# Shaping an antibody Fv against Deinococcus thioredoxin

The target is thioredoxin from Deinococcus: MNMHRLNDITFAAGVAEGYTLVDFWAPWCAPCRLIGPVLEELAREYQGRISVAKLNVDESAATALRYRAMSLPTLILFKDGEPVRTTVGAQPKRNLKAMLDSELAQDAD

The starting Fv, numbered sequentially along each chain: VH: EVKLVESGGGLVQPGGSLRLSCATSGFTLSDHYMAWVRQPPGKALEWLAFIRKSSLGGTTDYSASVKGRFTISRDNSQSILYLQMNTLRAEDSATYYCARQSKIIYAMRYWGQGTLVTVSA VL: QVLMTQTPLSLPVSLGDQASISCRSSQSLLQVNGNNLLEWYLQKPGQSPKLLIYKGQFRASGVPDRFSGSGSGTDFTLKISRVEAEDLGVYYCFQRAQFPMTFGGGTKLEIK

Every structure described here, and every gain, loss or lack of change in affinity, is a computed estimate rather than a measurement.

## 1. VH Y110K

VH Tyr110 rests against target Asp109. What happens if lysine takes its place?

The replacement is expected to enhance affinity, and this variant becomes the working design. Lys110 finds no lasting partner, and contacts elsewhere with target Lys79 and Gly14 disappear, so the contacts do not explain the gain. A positive charge may simply suit the target's acidic C-terminal tail.

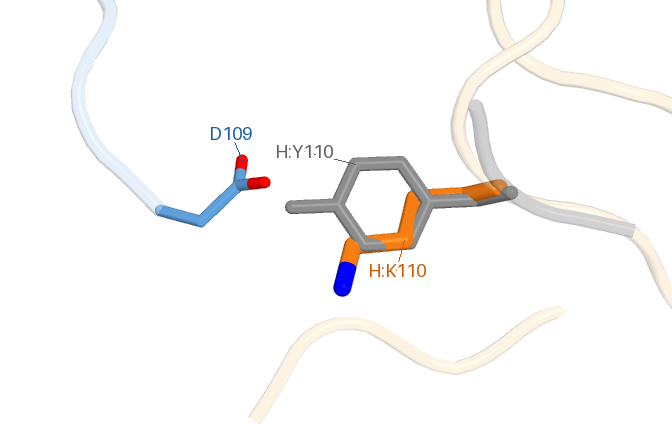
VH Y110K beside target Asp109, with the old side chain in gray, the new one in orange and the target in blue. Here and below, any dashes link polar atoms that lie close in one sampled model; the text counts only contacts that most of the models share.

## 2. VH K103R + Y106G

VH Lys103 forms a salt bridge with target Asp107, while VH Tyr106 touches target Glu17 and hydrogen-bonds to Asp80. How do arginine and glycine compare?

Together they are expected to enhance affinity, and both are kept. Gly106 gives up the tyrosine's contacts, but VL Asn33 and Leu37 now reach target Glu17. Arg103 hydrogen-bonds to the backbone of target Asp107 and Ala108, and its own backbone bonds to Lys79 and Asp109. Arginine's broad guanidinium group may hold the tail better, though the two effects cannot be separated.

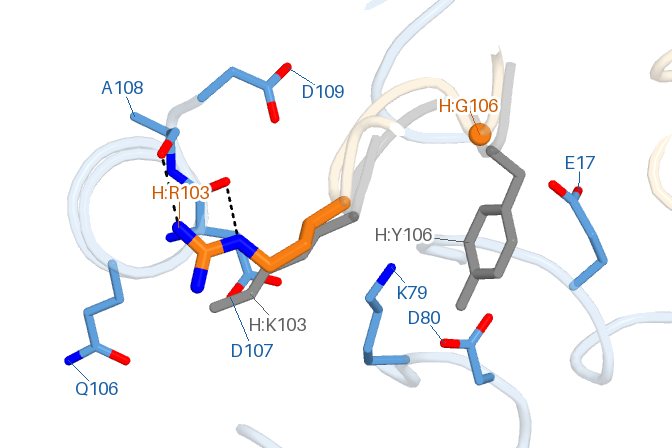
VH K103R + Y106G with target Glu17, Lys79, Asp80 and Gln106 through Asp109.

## 3. VH R109F + VL Y54F

What does phenylalanine do in place of both VH Arg109, which has no stable target contact, and VL Tyr54, which lies against target Gly48?

Predicted affinity stays about level, so neither is adopted. VH Phe109 meets target Asp109 as VH Arg103 rearranges its bonds to the tail. VL Phe54 still covers Gly48, suggesting that this contact needs no hydroxyl.

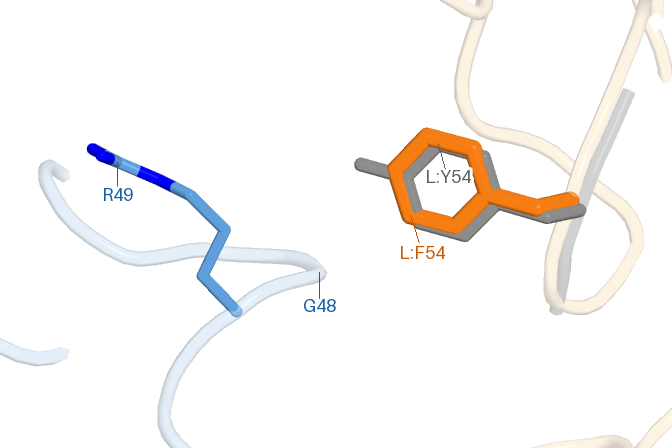
VL Y54F near target Gly48 and Arg49.

## 4. VH R100D + I104P

VH Arg100 pairs with the charge of target Asp109, and VH Ile104 nestles among target Arg49, Leu104 and Asp107. What follows from aspartate and proline here?

This variant is expected to reduce affinity greatly and is dropped. It yields no reliable model of the complex, so any explanation is tentative. Aspartate could repel the acidic tail, while proline could bend the loop and sacrifice the isoleucine's packing.

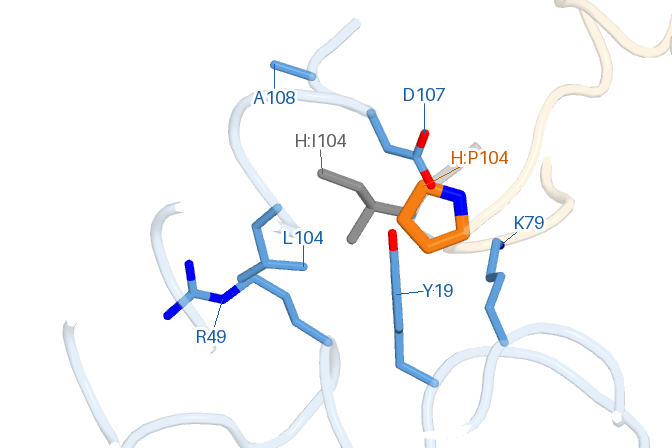
VH I104P, overlaid on the working design's pose, among target Tyr19, Arg49, Leu104 and Asp107.

## 5. VH L56F

VH Leu56, in CDR-H2, makes no consistent contact with the target. Does a larger, aromatic side chain change anything?

Affinity is expected to remain much the same, and leucine stays. Phe56 reaches target Asp80 and Glu82, while VH Arg103 shifts its bonds along the tail. A ring against these acidic residues may be worth little in this setting.

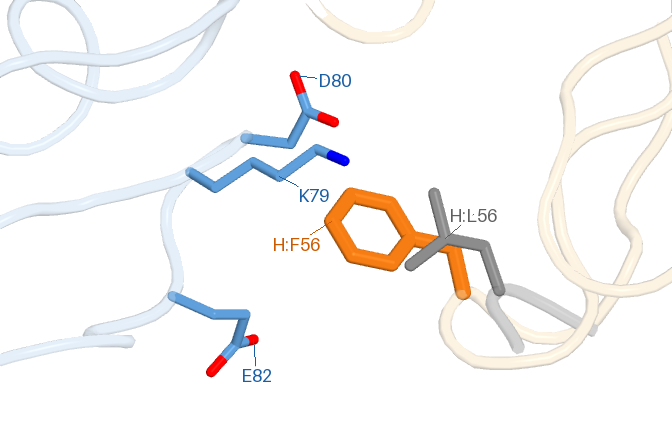
VH L56F beside target Lys79, Asp80 and Glu82.

## 6. VL G34D + L37Q

In CDR-L1, VL Gly34 grazes target His4 and VL Leu37 leans on target Glu17. How does the loop respond to the more polar aspartate and glutamine?

A large reduction in affinity is expected, and the working design stands. Asp34 presses against His4, but Gln37 lets go of Glu17, VL Val32 loses target Ala13, and VH Arg103 comes close to the like charge of target Lys79. The loop may depend on glycine's flexibility, leucine's packing or both.

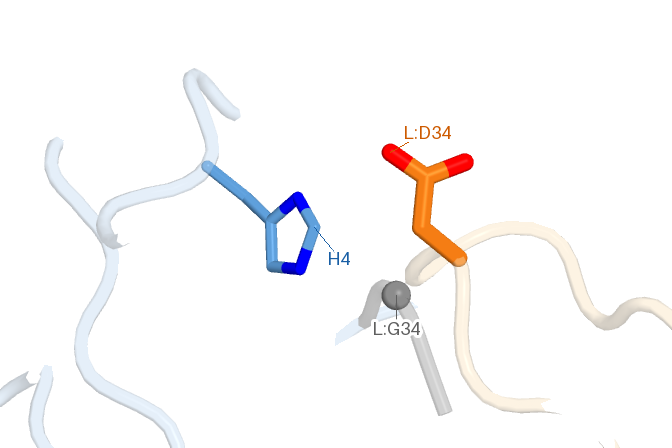
VL G34D next to target His4.

## 7. VH R103P

VH Arg103 bonds to the target's tail from Asp107 to Asp109 and, through its backbone, to Lys79. What if it becomes proline?

Predicted affinity is essentially unchanged, and arginine remains. Pro103 loses the hydrogen bonds to the tail but keeps the backbone bond to Lys79 and the packing against Asp107. Perhaps a stiffer loop compensates, or those tail bonds contribute little at this stage.

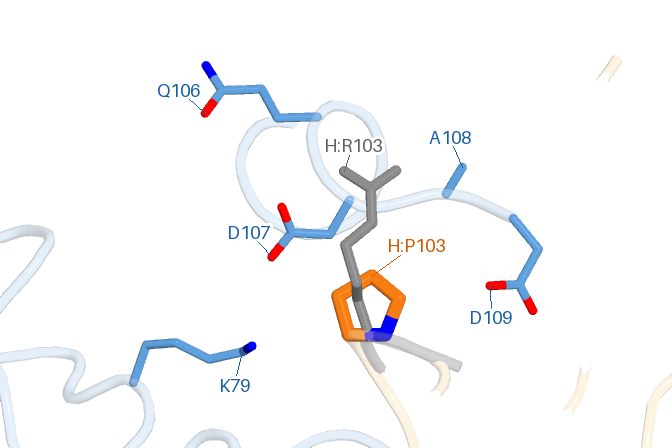
VH R103P with target Lys79 and Gln106 through Asp109.

## 8. VL F58V

VL Phe58 spans Gln47 and Gly48 in a target loop. What is the effect of valine, also hydrophobic but smaller?

It is expected to reduce affinity sharply, so phenylalanine is retained. Val58 reaches only Gly48. Elsewhere, VL Asn33 loses its backbone bond to target His4, and VL Leu37 parts from target Glu17. The broad ring probably both covers the loop and helps seat VL on the target.

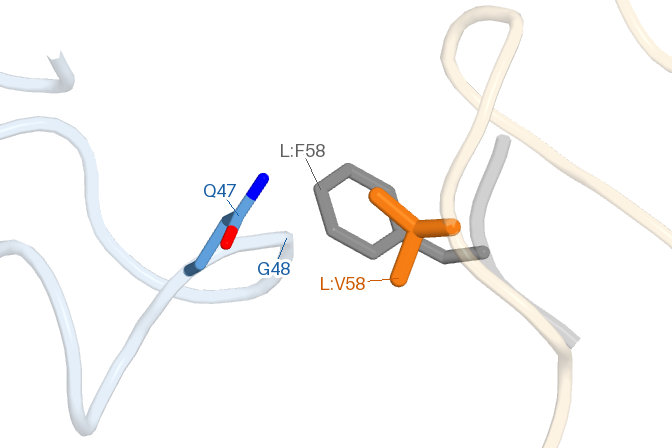
VL F58V against target Gln47 and Gly48.

## 9. VH Y33N + VL Q31M

VH Tyr33 only brushes target Asp80, and VL Gln31 has no regular partner on the target. What comes of asparagine and methionine at these peripheral sites?

The pair is expected to enhance affinity and joins the working design. Neither new residue holds the target. VL Asn35 switches its hydrogen bond from target Ser51 to Glu17, and VH Arg103 loses its backbone bond to target Asp109. The benefit seems indirect, and the contacts leave its source unclear.

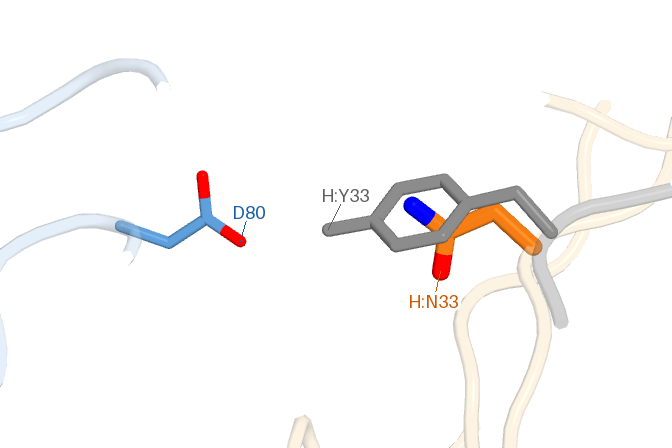
VH Y33N near target Asp80.

## 10. VH H32G + L56F

Neither VH His32 nor VH Leu56 keeps in contact with the target. What happens when they become glycine and phenylalanine together?

Enhanced affinity is expected, and both replacements carry forward. Phe56 settles on target Asp80, and the contacts around the tail reorganize. VH Arg100 trades its salt bridge with target Asp109 for a bond to the Ala108 backbone, and VH Val2 also meets Ala108. VH Arg103 gains target Tyr19, while VH Ile104 leaves Asp107.

Since L56F alone is neutral in variant 5, Gly32 may be making room for this shift. The background has also changed, however, so the credit is uncertain.

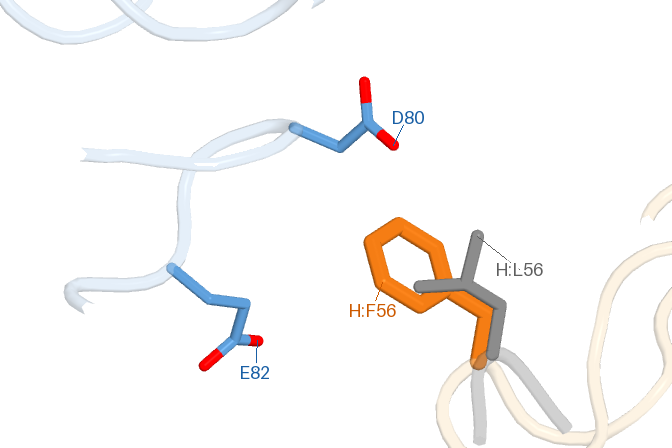
VH L56F with target Asp80 and Glu82.

## 11. VH F56M + VL F58S

VH Phe56 sits on target Asp80, and VL Phe58 on target Gln47 and Gly48. How do methionine and serine fare in place of these rings?

They are expected to reduce affinity and are set aside. Met56 has no stable contact, and Ser58 just skims Gly48. Lost coverage of that loop is a likely cause, as with valine in variant 8, although the VH replacement may contribute.

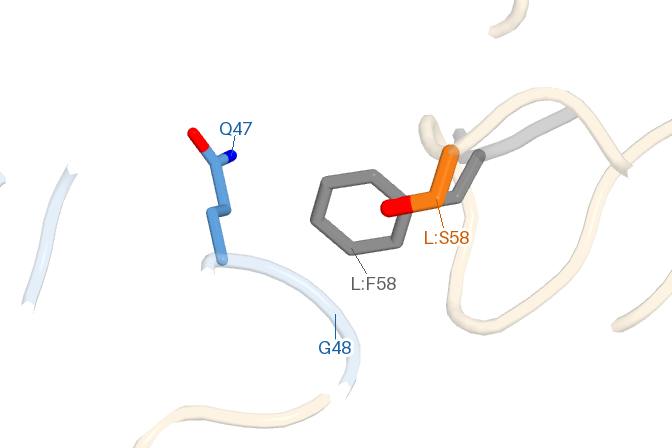
VL F58S beside target Gln47 and Gly48.

## 12. VH K110H + VL N35K

VH Lys110 scarcely reaches target Asp109, while VL Asn35 hydrogen-bonds to target Glu17. What do histidine and lysine bring, respectively?

The prediction is reduced affinity, leaving the working design as it is. His110 packs against Asp109 and Lys35 forms a salt bridge with Glu17. However, VH Arg109 loses the salt bridge it has by now formed with Asp109, and VL Asn33 loses its bonds to Glu17. The new contacts may merely displace better ones.

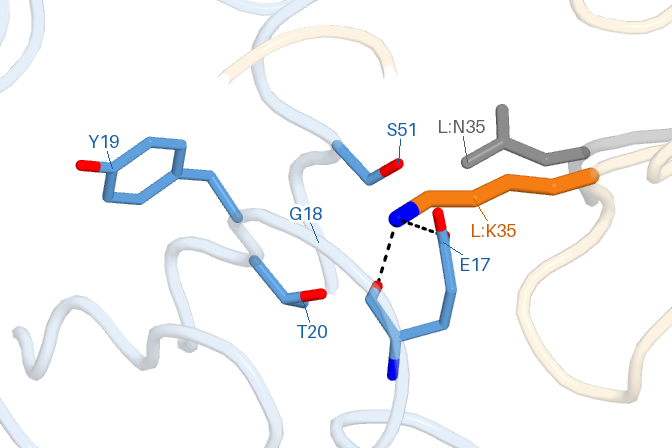
VL N35K with target Glu17 through Thr20 and Ser51.

## 13. VH R103M

The VH Arg103 side chain now hydrogen-bonds to target Tyr19 and to the backbone of target Glu103, Leu104 and Asp107. How does methionine, long but uncharged, compare?

It is expected to reduce affinity and is not kept. Met103 retains the backbone bond to target Lys79 and touches Asp107, but cannot supply arginine's side-chain bonds. VH Val2 and Arg100 also lose target Ala108. Proline's neutral result in variant 7 predates this network, so arginine may matter more in its present surroundings.

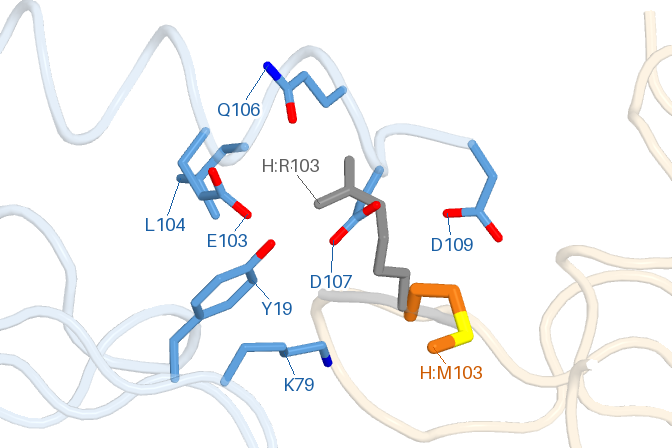
VH R103M among target Tyr19, Lys79, Glu103, Leu104 and Asp107.

## 14. VH R103K + K110Y

VH Arg103 links target Tyr19, the end of the last helix and the tail, whereas VH Lys110 lightly touches target Asp109. What if both return to their starting residues?

This reversal is expected to reduce affinity and is discarded. Tyr110 hydrogen-bonds to Asp109, and VH Arg100 regains its salt bridge there. Yet Lys103 holds only target Lys79 and Asp107, and the Ala108 contacts vanish. Positive charge alone may not replace arginine, though variant 1 suggests that tyrosine shares the cost.

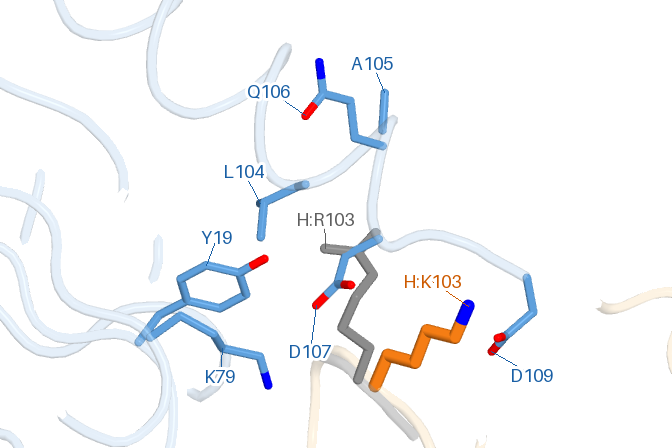
VH R103K with target Tyr19, Lys79, Leu104 through Asp107, and Asp109.

## 15. VH R103K + VL Q57A

Suppose lysine again replaces VH Arg103, with its bonds to target Tyr19 and the tail, while alanine replaces VL Gln57, which grazes target Gln47. Where does that lead?

Reduced affinity is expected, and neither replacement is taken up. Ala57 has no firm contact, and Lys103 again lacks arginine's network. With so little contact lost at VL position 57, the lysine shared with variant 14 is the likelier cause, though it is not tested alone.

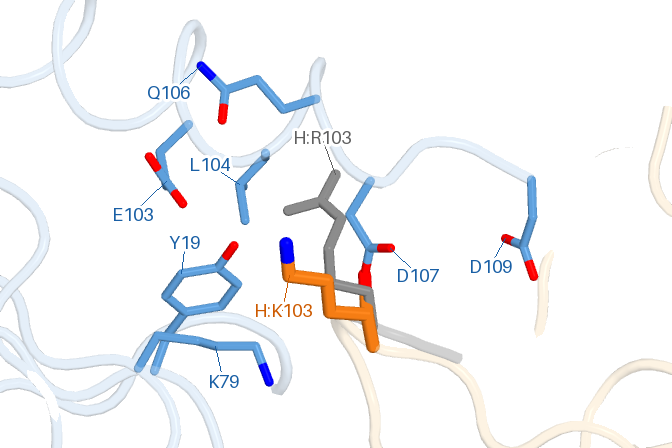
VH R103K near target Tyr19, Lys79, Glu103, Leu104 and Asp107.

## 16. VH R100I + S102T

VH Arg100 bonds to the backbone of target Ala108, and VH Ser102 to target Asp109. What results from the branched side chains of isoleucine and threonine?

The variant is expected to reduce affinity severely and goes no further. Ile100 does not engage the target, Thr102 touches Asp109 without the hydrogen bond, and VH Arg103 loses target Tyr19 and Glu103. The tail appears to need well-placed hydrogen-bond donors. Both variants lacking Arg100 fare very poorly, but each carries a second replacement.

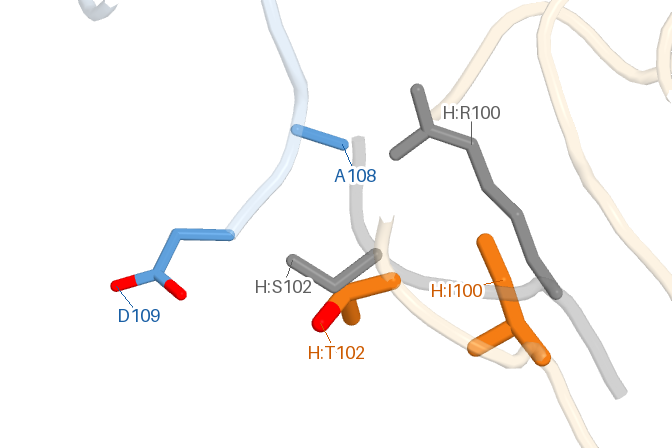
VH R100I + S102T beside target Ala108 and Asp109.

## 17. VH F56L + I104M

VH Phe56 lies on target Asp80, and VH Ile104 fits against target Arg49, Leu104 and Asp109. How do leucine and methionine perform in these places?

They are expected to reduce affinity, so the working design is unchanged. Leu56 only brushes target Glu82. Met104 keeps Arg49 and Leu104 and bonds to Asp109 through its backbone, while VH Arg109 loses its salt bridge there. The missing ring, methionine's greater flexibility or both could be responsible.

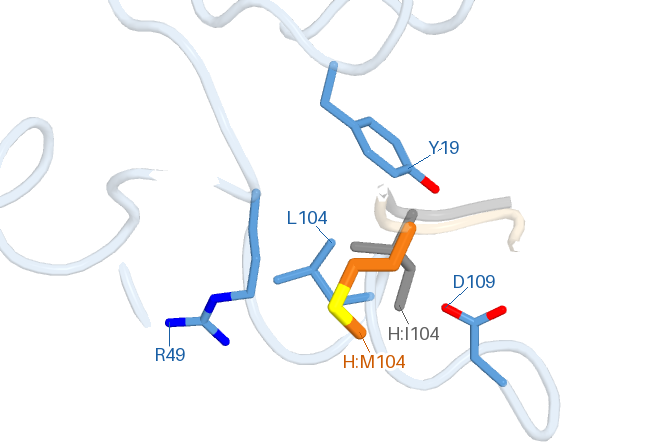
VH I104M among target Tyr19, Arg49, Leu104 and Asp109.

## What this target wants from a binder

The best design overall is variant 10, whose predicted affinity is greatly enhanced over the start. It carries VH H32G + Y33N + L56F + K103R + Y106G + Y110K and VL Q31M.

Its sequence: VH: EVKLVESGGGLVQPGGSLRLSCATSGFTLSDGNMAWVRQPPGKALEWLAFIRKSSFGGTTDYSASVKGRFTISRDNSQSILYLQMNTLRAEDSATYYCARQSRIIGAMRKWGQGTLVTVSA VL: QVLMTQTPLSLPVSLGDQASISCRSSQSLLMVNGNNLLEWYLQKPGQSPKLLIYKGQFRASGVPDRFSGSGSGTDFTLKISRVEAEDLGVYYCFQRAQFPMTFGGGTKLEIK

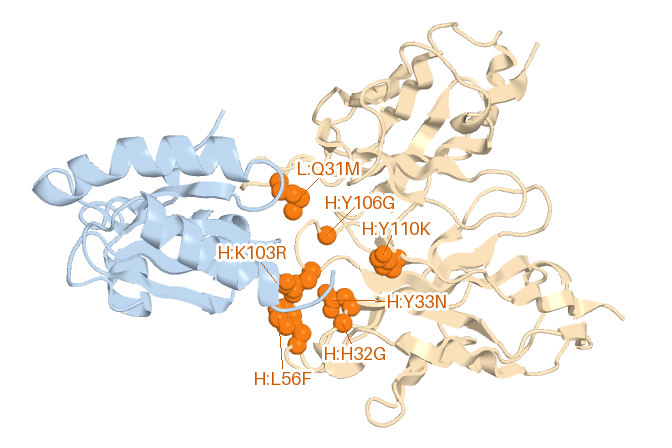
The whole final complex, with the target in pale blue, the binder in pale orange and side chains that differ from the start as orange spheres.

The predictions favor a positively charged CDR-H3, rich in hydrogen-bond donors, facing the target's acidic tail. VH Arg100 and Arg103 bond to the target's backbone, with Arg103 also reaching Tyr19, while VH Ser102 and Arg109 hold target Asp109. VH Ile104 adds hydrophobic packing against target Arg49 and Leu104, and lysine is preferred to tyrosine at VH position 110. Nearby, target Asp80 takes a salt bridge from VH Lys53 and a ring contact from VH Phe56, whose separate value is uncertain.

In VL, the predictions favor a broad aromatic side chain at position 58, covering target Gln47 and Gly48. They also favor keeping the group around target Glu17: hydrogen bonds from VL Asn33 and Asn35, packing from VL Leu37 and a salt bridge from VL Arg96.

The clearest things to avoid are shrinking VL Phe58 and removing the donors of VH Arg103 once its network has formed. Paired replacements also argue against disturbing VH Arg100, Ser102 and Ile104, or VL Gly34 and Leu37. An added contact does not ensure higher predicted affinity, particularly when it displaces a neighbor already holding the same target residue.